# Side-chain changes in a nanobody against nucleoside diphosphate kinase regulator

The target, nucleoside diphosphate kinase regulator from Gammaproteobacteria: MNLEPEIFICETDYDQLNSFLSRQASNQDIHLLMAELDRAEIIPTNEMPDNVVRMYSEVTFTVSTTGKTFSAQLVYPNEVSSRDTISILSPVGSALLGLSVGQSIEWPLSIDRRTLVKIENVNNSHIDK

The starting nanobody: QVQLVESGGGLVQAGGSLRLSCAASGFTDDIVYVHWYRQAPGKEREWVAAILIIFGVKHYADSVKGRFTISRDNAKNTVYLQMNSLKPEDTAVYYCNVRVALDDGGTEDYWGQGTQVTVSS

Predicted starting complex, target first:
Amino acid sequence: MNLEPEIFICETDYDQLNSFLSRQASNQDIHLLMAELDRAEIIPTNEMPDNVVRMYSEVTFTVSTTGKTFSAQLVYPNEVSSRDTISILSPVGSALLGLSVGQSIEWPLSIDRRTLVKIENVNNSHIDK
Amino acid sequence: QVQLVESGGGLVQAGGSLRLSCAASGFTDDIVYVHWYRQAPGKEREWVAAILIIFGVKHYADSVKGRFTISRDNAKNTVYLQMNSLKPEDTAVYYCNVRVALDDGGTEDYWGQGTQVTVSS
């Protein structure tokens, strides 16, 4: 993943993610998420901006090649469901954590084609502060 | 004009395999999610698996995790459900659900007619 933007992770998520990862220490593929956690700026949870992707954020995306939007919630792997969710262990899930509204990620559509996926909105109103 | 065609169902012995297909045609809006659901006689419809098309993210219900694999054919707007190690409890009508993104930011769901899977012991 080519994730260059600054990322911020609140202390609550950092602690919970590290606890989760410690239980995954077997041969699970956790390297992308660990790399994101290693480079993140950790801030107090009560200082976390409302427009930053957290665990359980509902994130609305705009795909640059189509102009269409869709939403998904960032969750732990055991919480994926028929609701529109993205697991934190997926490559896109790991890339989203700590990004802000207005930032984009570059995503491969095929070997030769890429798109930008812009974070259009982040809804954190249902998450404990 | 919009069509969803499920196929690949049938009768199979326990421990066997089947591959279901969901072929989508006539869609002018972007497909965002494809879900598989199933419904056994006298029971509520149950979610089985999903794929978020643009990112390739795949999700599975606990009851099928490790046995079923969802995948797509990029060239044909077709999503597959590979079902391995089938159990009698997997007997159901399997439905494809396609969720599209609309221009106004909403979504809309389309359902196929279903395909019967019967697993005998």
């Amino acid at each position: 993943m080519n994730l260059e933007p600054e990322i911020f992770i609140c202390e609550t998520d950092y602690d919970q993610l590290n606890s989760f990862l410690s239980r995954q220490a077997s041969n699970q593929d956790i390297h992308l998420l660990m790399a994101e956690l290693d480079r993140a700026e950790i801030i107090p949870t009560n200082e976390m901006p409302d427009n930053v992707v957290r665990m359980y954020s509902e994130v609305t995306f705009t795909v640059s090649t189509t102009g269409k939007t869709f939403s998904a919630q960032l969750v732990y792997p055991n919480e994926v469901s028929s609701r529109d969710t993205i697991s934190i262990l997926s490559p896109v899930g790991s890339a989203l954590l700590g990004l802000s509204v207005g930032q984009s990620i570059e995503w491969p559509l095929s070997i030769d084609r890429r798109t930008l996926v812009k974070i259009e909105n982040v809804n954190n109103s249902h998450i404990d502060k | 004009q919009v069509q969803l065609v499920e196929s690949g169902g049938g009768l199979v012995q326990a421990g066997g395999s089947l591959r279901l297909s969901c072929a989508a045609s006539g869609f002018t809006d972007d497909i965002v999610y494809v879900h598989w659901y199933r419904q056994a006689p006298g029971k509520e419809r149950e979610w089985v698996a999903a794929i978020l098309i643009i990112f390739g993210v795949k999700h599975y219900a606990d009851s099928v995790k490790g046995r079923f694999t969802i995948s797509r054919d990029n060239a044909k707007n077709t999503v597959y459900l590979q079902m391995n190690s089938l159990k009698p409890e997997d007997t159901a009508v399997y439905y494809c659900n396609v969720r599209v993104a609309l221009d106004d930011g909403g979504t809309e769901d389309y359902w196929g007619q279903g395909t019967q899977v019967t697993v005998s012991s």

The site combined target strands bearing Lys68, Phe70, Ile86 and Trp107 with a polar loop spanning Val80 to Asp84. Binder residues are numbered sequentially, without an antibody scheme. All structures and outcomes were computed, and real binding may differ.

## D29A

The predicted effect of D29A on binding was unfavorable. Asp29, in the binder's CDR1, had formed a salt bridge with target Lys68, which alanine cannot make. The candidate could not be placed reliably, suggesting that the charge pair helped in this starting context.

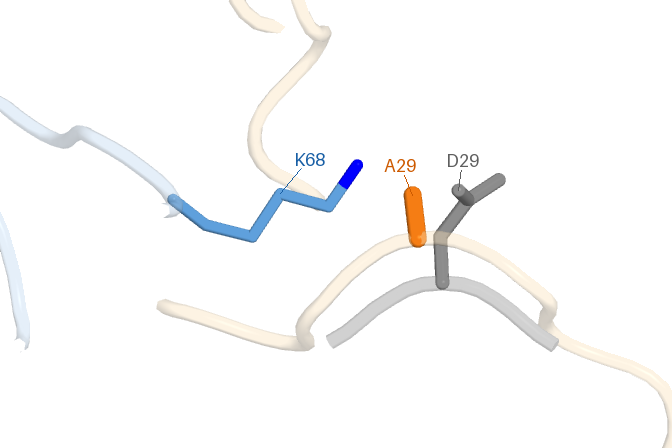
D29A is shown near target Lys68, with the old side chain gray, the new one orange and target residues blue. The close-ups each come from a single predicted structure, whose polar contacts are dashed; the text follows the consensus of the predictions, so the two can differ.

## G105Y

With G105Y, the binder was expected to bind less avidly. Gly105 in CDR3 had only grazed target Thr69, and the candidate's pose was uncertain. So light a contact explained little, though the loop may have needed glycine's flexibility or small size.

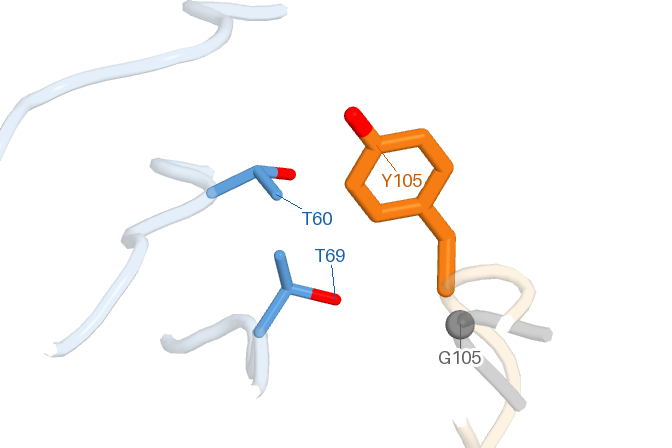
G105Y is shown with target Thr60 and Thr69.

## Y33R + I54V + F55A

This candidate looked like a step backward in the predictions and had no dependable pose. Binder Tyr33 had rested on target Asp84, while CDR2 residues Ile54 and Phe55 covered a hydrophobic patch around target Phe70. Smaller side chains plausibly left that patch underfilled, but the changes were not separated.

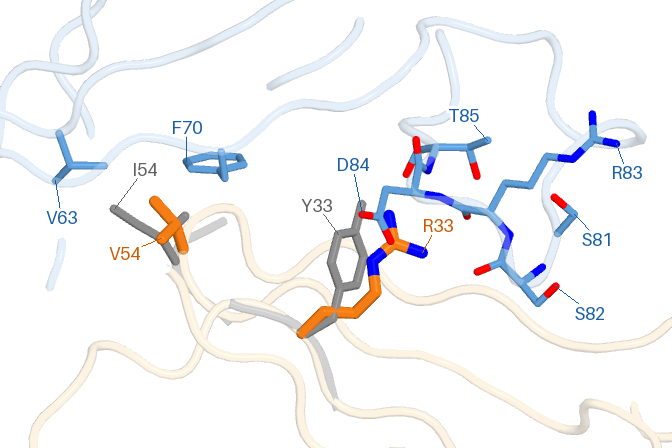
I54V and Y33R are laid onto the earlier pose, near target Phe70 and Asp84.

## D30N + F55L + G105E

The computed effect was unfavorable, and the binding mode was unresolved. Binder Asp30, beside target Lys68, lost its charge, and Gly105 gained one. Leucine also replaced the Phe55 ring, which had touched target Phe70, Ile86, Val92, Trp107 and Val117. Any of these changes could have contributed.

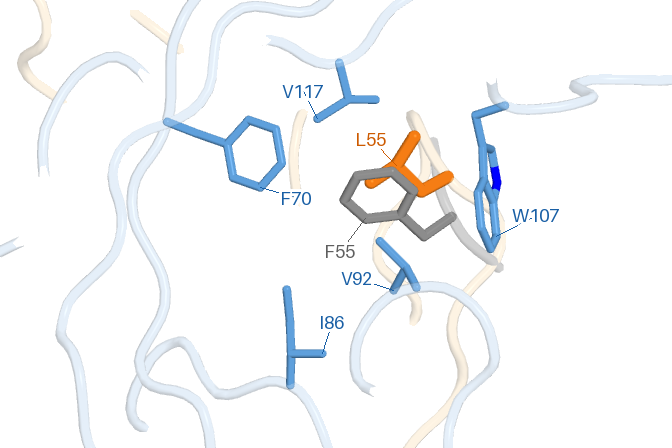
F55L is shown among target Phe70, Ile86, Val92, Trp107 and Val117.

## D30M + D103E

With D30M + D103E, weaker binding was predicted, and no trustworthy pose emerged. Both binder aspartates had met target Lys68, Asp103 through a salt bridge from CDR3. Methionine removed one charge and glutamate extended the other, perhaps disturbing the arrangement around the lysine.

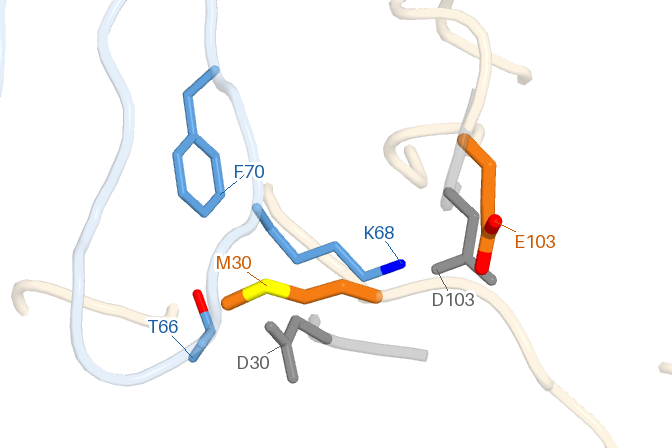
D30M and D103E are shown with target Thr66, Lys68 and Phe70.

## Y33R + I54V + G56N

This mutant also appeared to be a setback in the modelling, with its placement in doubt. Binder Gly56 had made no lasting target contact. The likelier causes were the loss of the Tyr33 ring beside target Asp84 and the shortening of Ile54 against target Val63, Phe70 and Leu109.

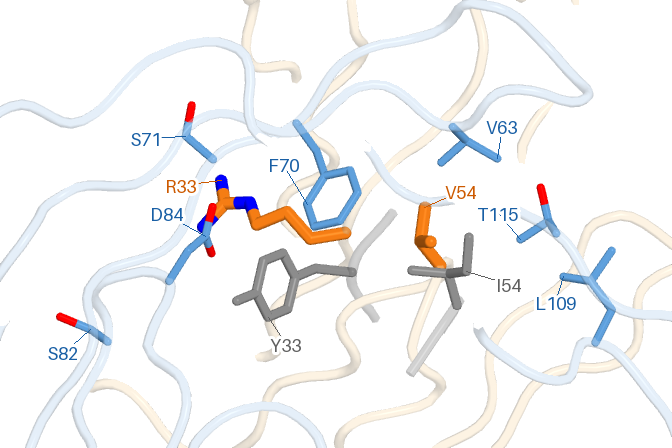
I54V and Y33R are shown near target Val63, Phe70, Asp84 and Leu109.

## Y33F

The predicted effect of Y33F was favorable. Binder Tyr33 had lain against target Asp84 and hydrogen-bonded to the backbone of Thr85. Phenylalanine kept the packing without that bond, suggesting that the ring mattered more than its hydroxyl. This candidate became the best design so far.

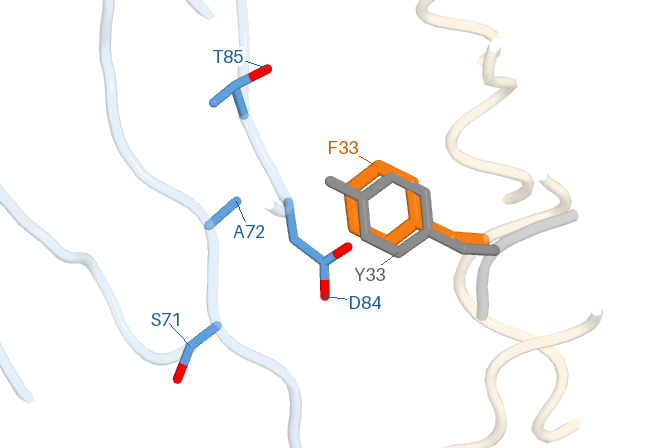
Y33F is shown with target Ser71, Ala72, Asp84 and Thr85.

## H35L + L52E + G105S

With these changes, the binder was expected to bind far less avidly, and its pose was unreliable. Binder His35 had touched target Ser82 and hydrogen-bonded to Asp84, a bond that leucine cannot form. Glutamate introduced charge where binder Leu52 had met the nonpolar target residues Phe70 and Ile86. Either mismatch could have been costly, as could losing Gly105.

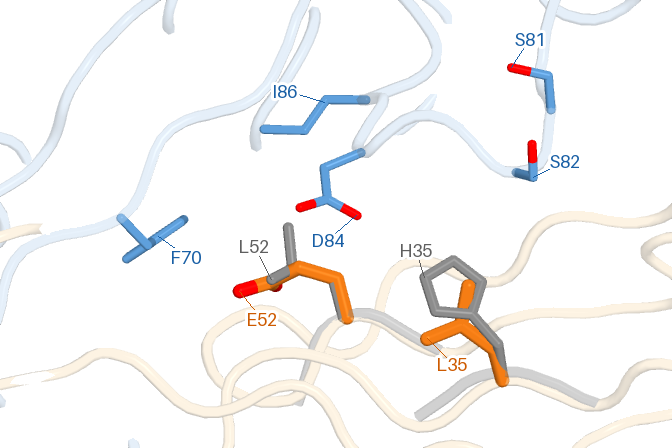
H35L and L52E are laid onto the earlier pose, near target Phe70, Ser82, Asp84 and Ile86.

## F33R + L52F + D103S

This candidate looked like a large step backward in the predictions and found no convincing position. It gave up the binder's ring against target Asp84, enlarged Leu52 beside target Phe70 and Ile86, and removed the Asp103 charge paired with target Lys68. Arginine might seem a natural partner for Asp84, but no candidate carrying Arg33 improved.

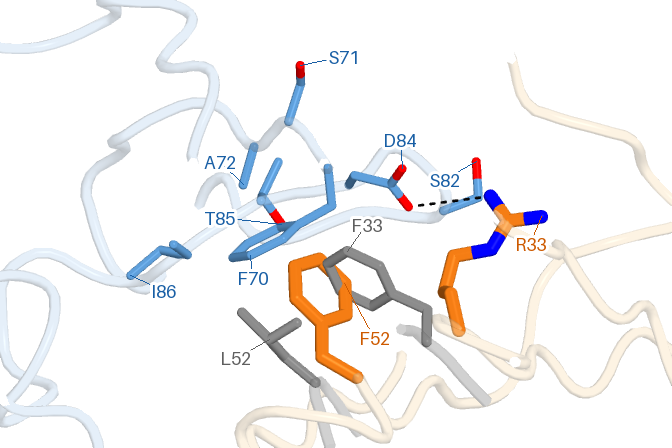
L52F and F33R are shown near target Phe70, Asp84 and Ile86.

## A101P + D109S

The modelled effect of this CDR3 pair was favorable. Binder Ala101 had brushed target Lys68 and Thr69, whereas proline brushed only Thr69. Neither Asp109 nor its replacement made steady contact.

Elsewhere, binder Arg99 gained a hydrogen bond to the target's Ser82 backbone, and the Gly105 backbone gained one to target Ser71. Arg99 lost packing against target Asp84, and binder Asp103 lost its salt bridge to Lys68. Proline may have reshaped the loop, although neither change was tested alone. Both were carried forward.

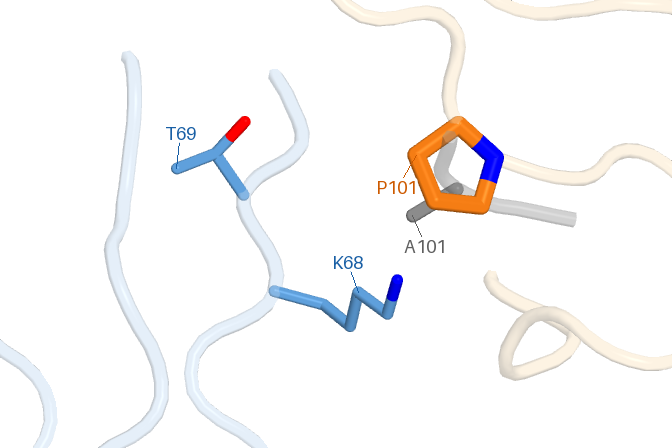
A101P is shown with target Lys68 and Thr69.

## T28I + D29F + G56N

With T28I + D29F + G56N, the binder was predicted to bind more avidly. Binder Thr28 had made no regular contact, but isoleucine lay against target Lys68. Phe29 gave up the salt bridge to that lysine and, like Asn56, had no steady target partner.

Binder Ile31 now met target Lys68 and Phe70, and Phe33 reached target Thr85. Binder Val32 left Phe70, and the Gly105 bond to Ser71 disappeared. CDR1 seemed to have shifted, using the lysine's hydrocarbon stem in place of its charge. Such compensation could explain why losing Asp29 was tolerated here but not in D29A. All three changes entered the best design so far.

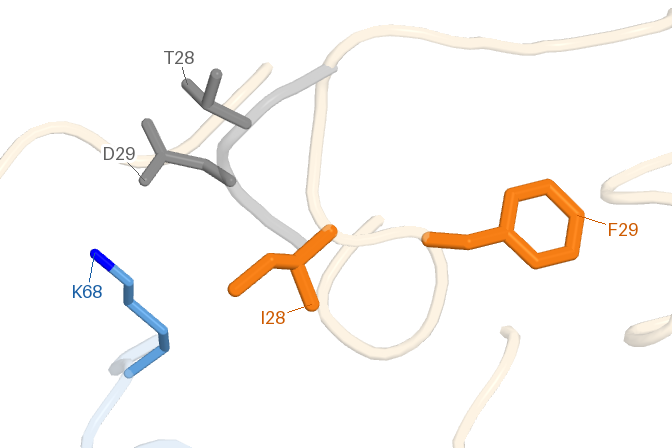
T28I and D29F are shown near target Lys68, with the old binder laid onto the new pose.

## L52I

The L52I mutant looked like a step backward in predicted binding. Binder Leu52 had touched both Phe70 and Ile86 of the target, while isoleucine touched only Ile86. Branching closer to the backbone probably suited this space less well, despite the equal size.

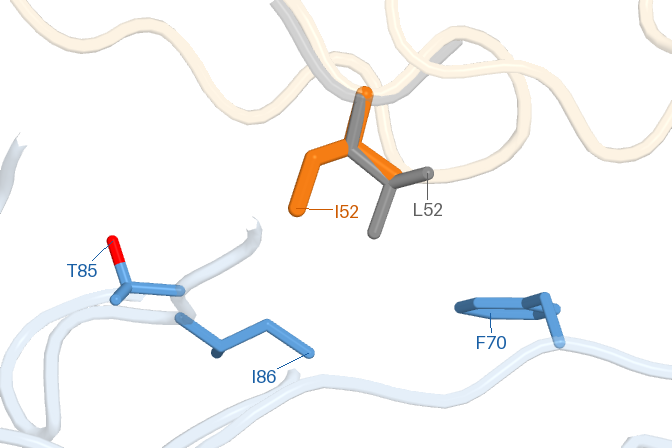
L52I is shown with target Phe70, Thr85 and Ile86.

## I54Y

The computed effect of I54Y was strongly unfavorable. Binder Ile54 had packed against target Val63, Phe70 and Leu109, with its backbone hydrogen-bonded to Trp107. Tyrosine retained Val63 and Leu109 but lost Phe70 and the hydrogen bond. Binder Phe55 gained contact with target Phe61, hinting that the bulky ring had displaced CDR2.

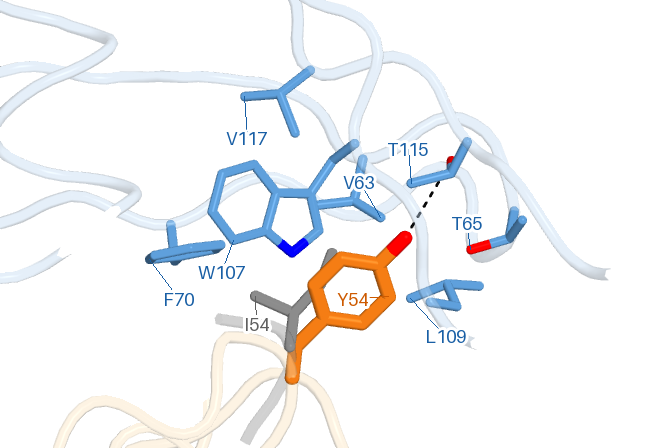
I54Y is shown near target Val63, Phe70, Trp107 and Leu109.

## I31V + I54W + R99W

With this combination, much weaker binding was expected, and the complex could not be modelled with confidence. Valine shortened binder Ile31 against target Lys68 and Phe70, and tryptophan brought still more bulk to position 54. Replacing Arg99 removed the charge that had paired with target Asp84. Each was a plausible liability.

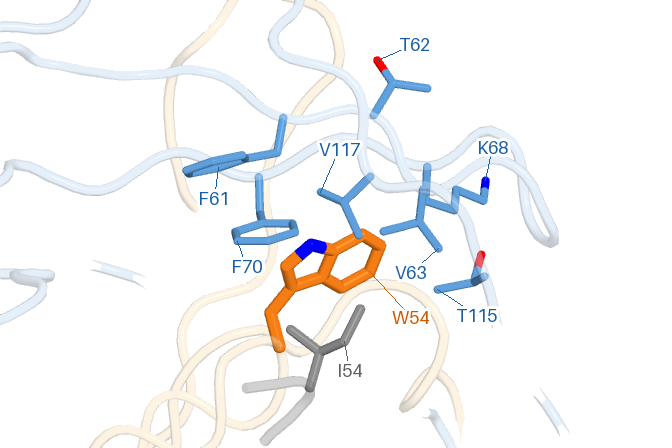
I54W is laid onto the earlier pose, near target Val63, Phe70 and Val117.

## I31L + F33N

This mutant appeared far poorer in the predictions, with no credible pose. Leucine altered the shape that binder Ile31 had presented to target Lys68 and Phe70. Asparagine replaced the Phe33 ring, which by then covered target Ala72, Asp84 and Thr85. Lost packing was a likely cause, though neither change was isolated.

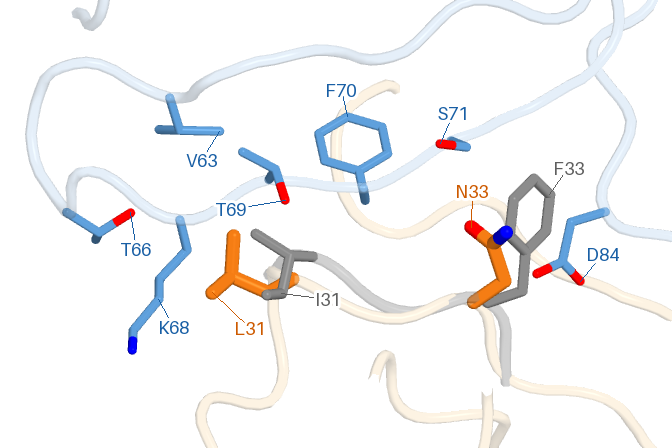
I31L and F33N are laid onto the earlier pose, near target Lys68, Phe70 and Asp84.

## F55L + H59V

The predicted effect was strongly unfavorable, and the pose was indeterminate. Leucine offered less surface than binder Phe55 to the hydrophobic patch, including target Ile105 and Trp107. Binder His59 had touched target Val80, Ile86 and Ser87 and hydrogen-bonded to the Thr85 backbone, which a valine side chain cannot do. Both losses may have counted.

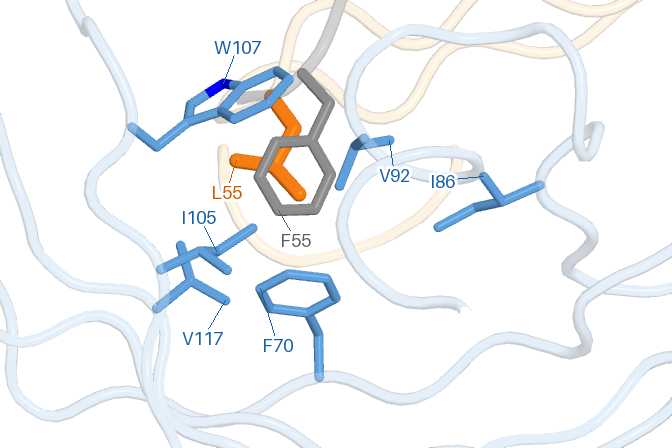
F55L is shown among target Phe70, Ile86, Val92, Ile105, Trp107 and Val117.

## What the target asks of a binder

The best design overall combined T28I + D29F + Y33F + G56N + A101P + D109S. It had a confidently modelled interface and was predicted to bind far better than the starting nanobody.

Its sequence: QVQLVESGGGLVQAGGSLRLSCAASGFIFDIVFVHWYRQAPGKEREWVAAILIIFNVKHYADSVKGRFTISRDNAKNTVYLQMNSLKPEDTAVYYCNVRVPLDDGGTESYWGQGTQVTVSS

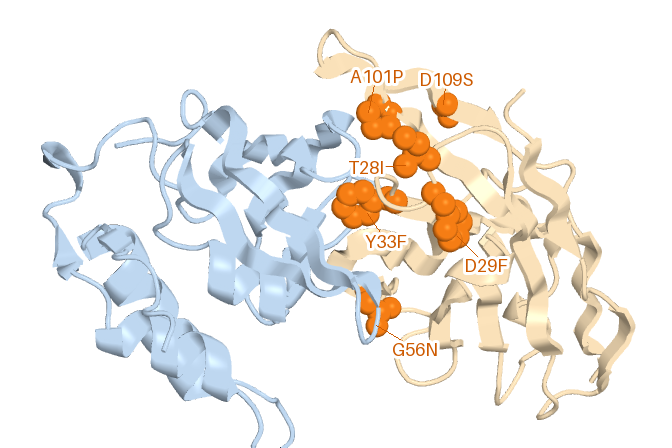
The final complex is shown with the target pale blue, the binder pale orange and the changed side chains as orange spheres.

The predictions favored closely fitted hydrophobic side chains around target Phe70: binder Leu52, Ile54 and the aromatic Phe55, with Ile31 and Pro101 alongside. At binder position 33 they favored phenylalanine over tyrosine. Target Lys68 could be met by packing from Ile28 and Ile31, so a salt bridge there appeared replaceable.

Around target Val80 to Thr85, the favored design kept polar partners in binder His35, His59 and Arg99, supported by framework Tyr37 and Trp47. Evidence for these polar residues, and for Phe55, came only from contacts and combined changes.

Single changes argued most directly against isoleucine at binder position 52, a bulky ring at 54 or 105, and removing Asp29 without a substitute contact.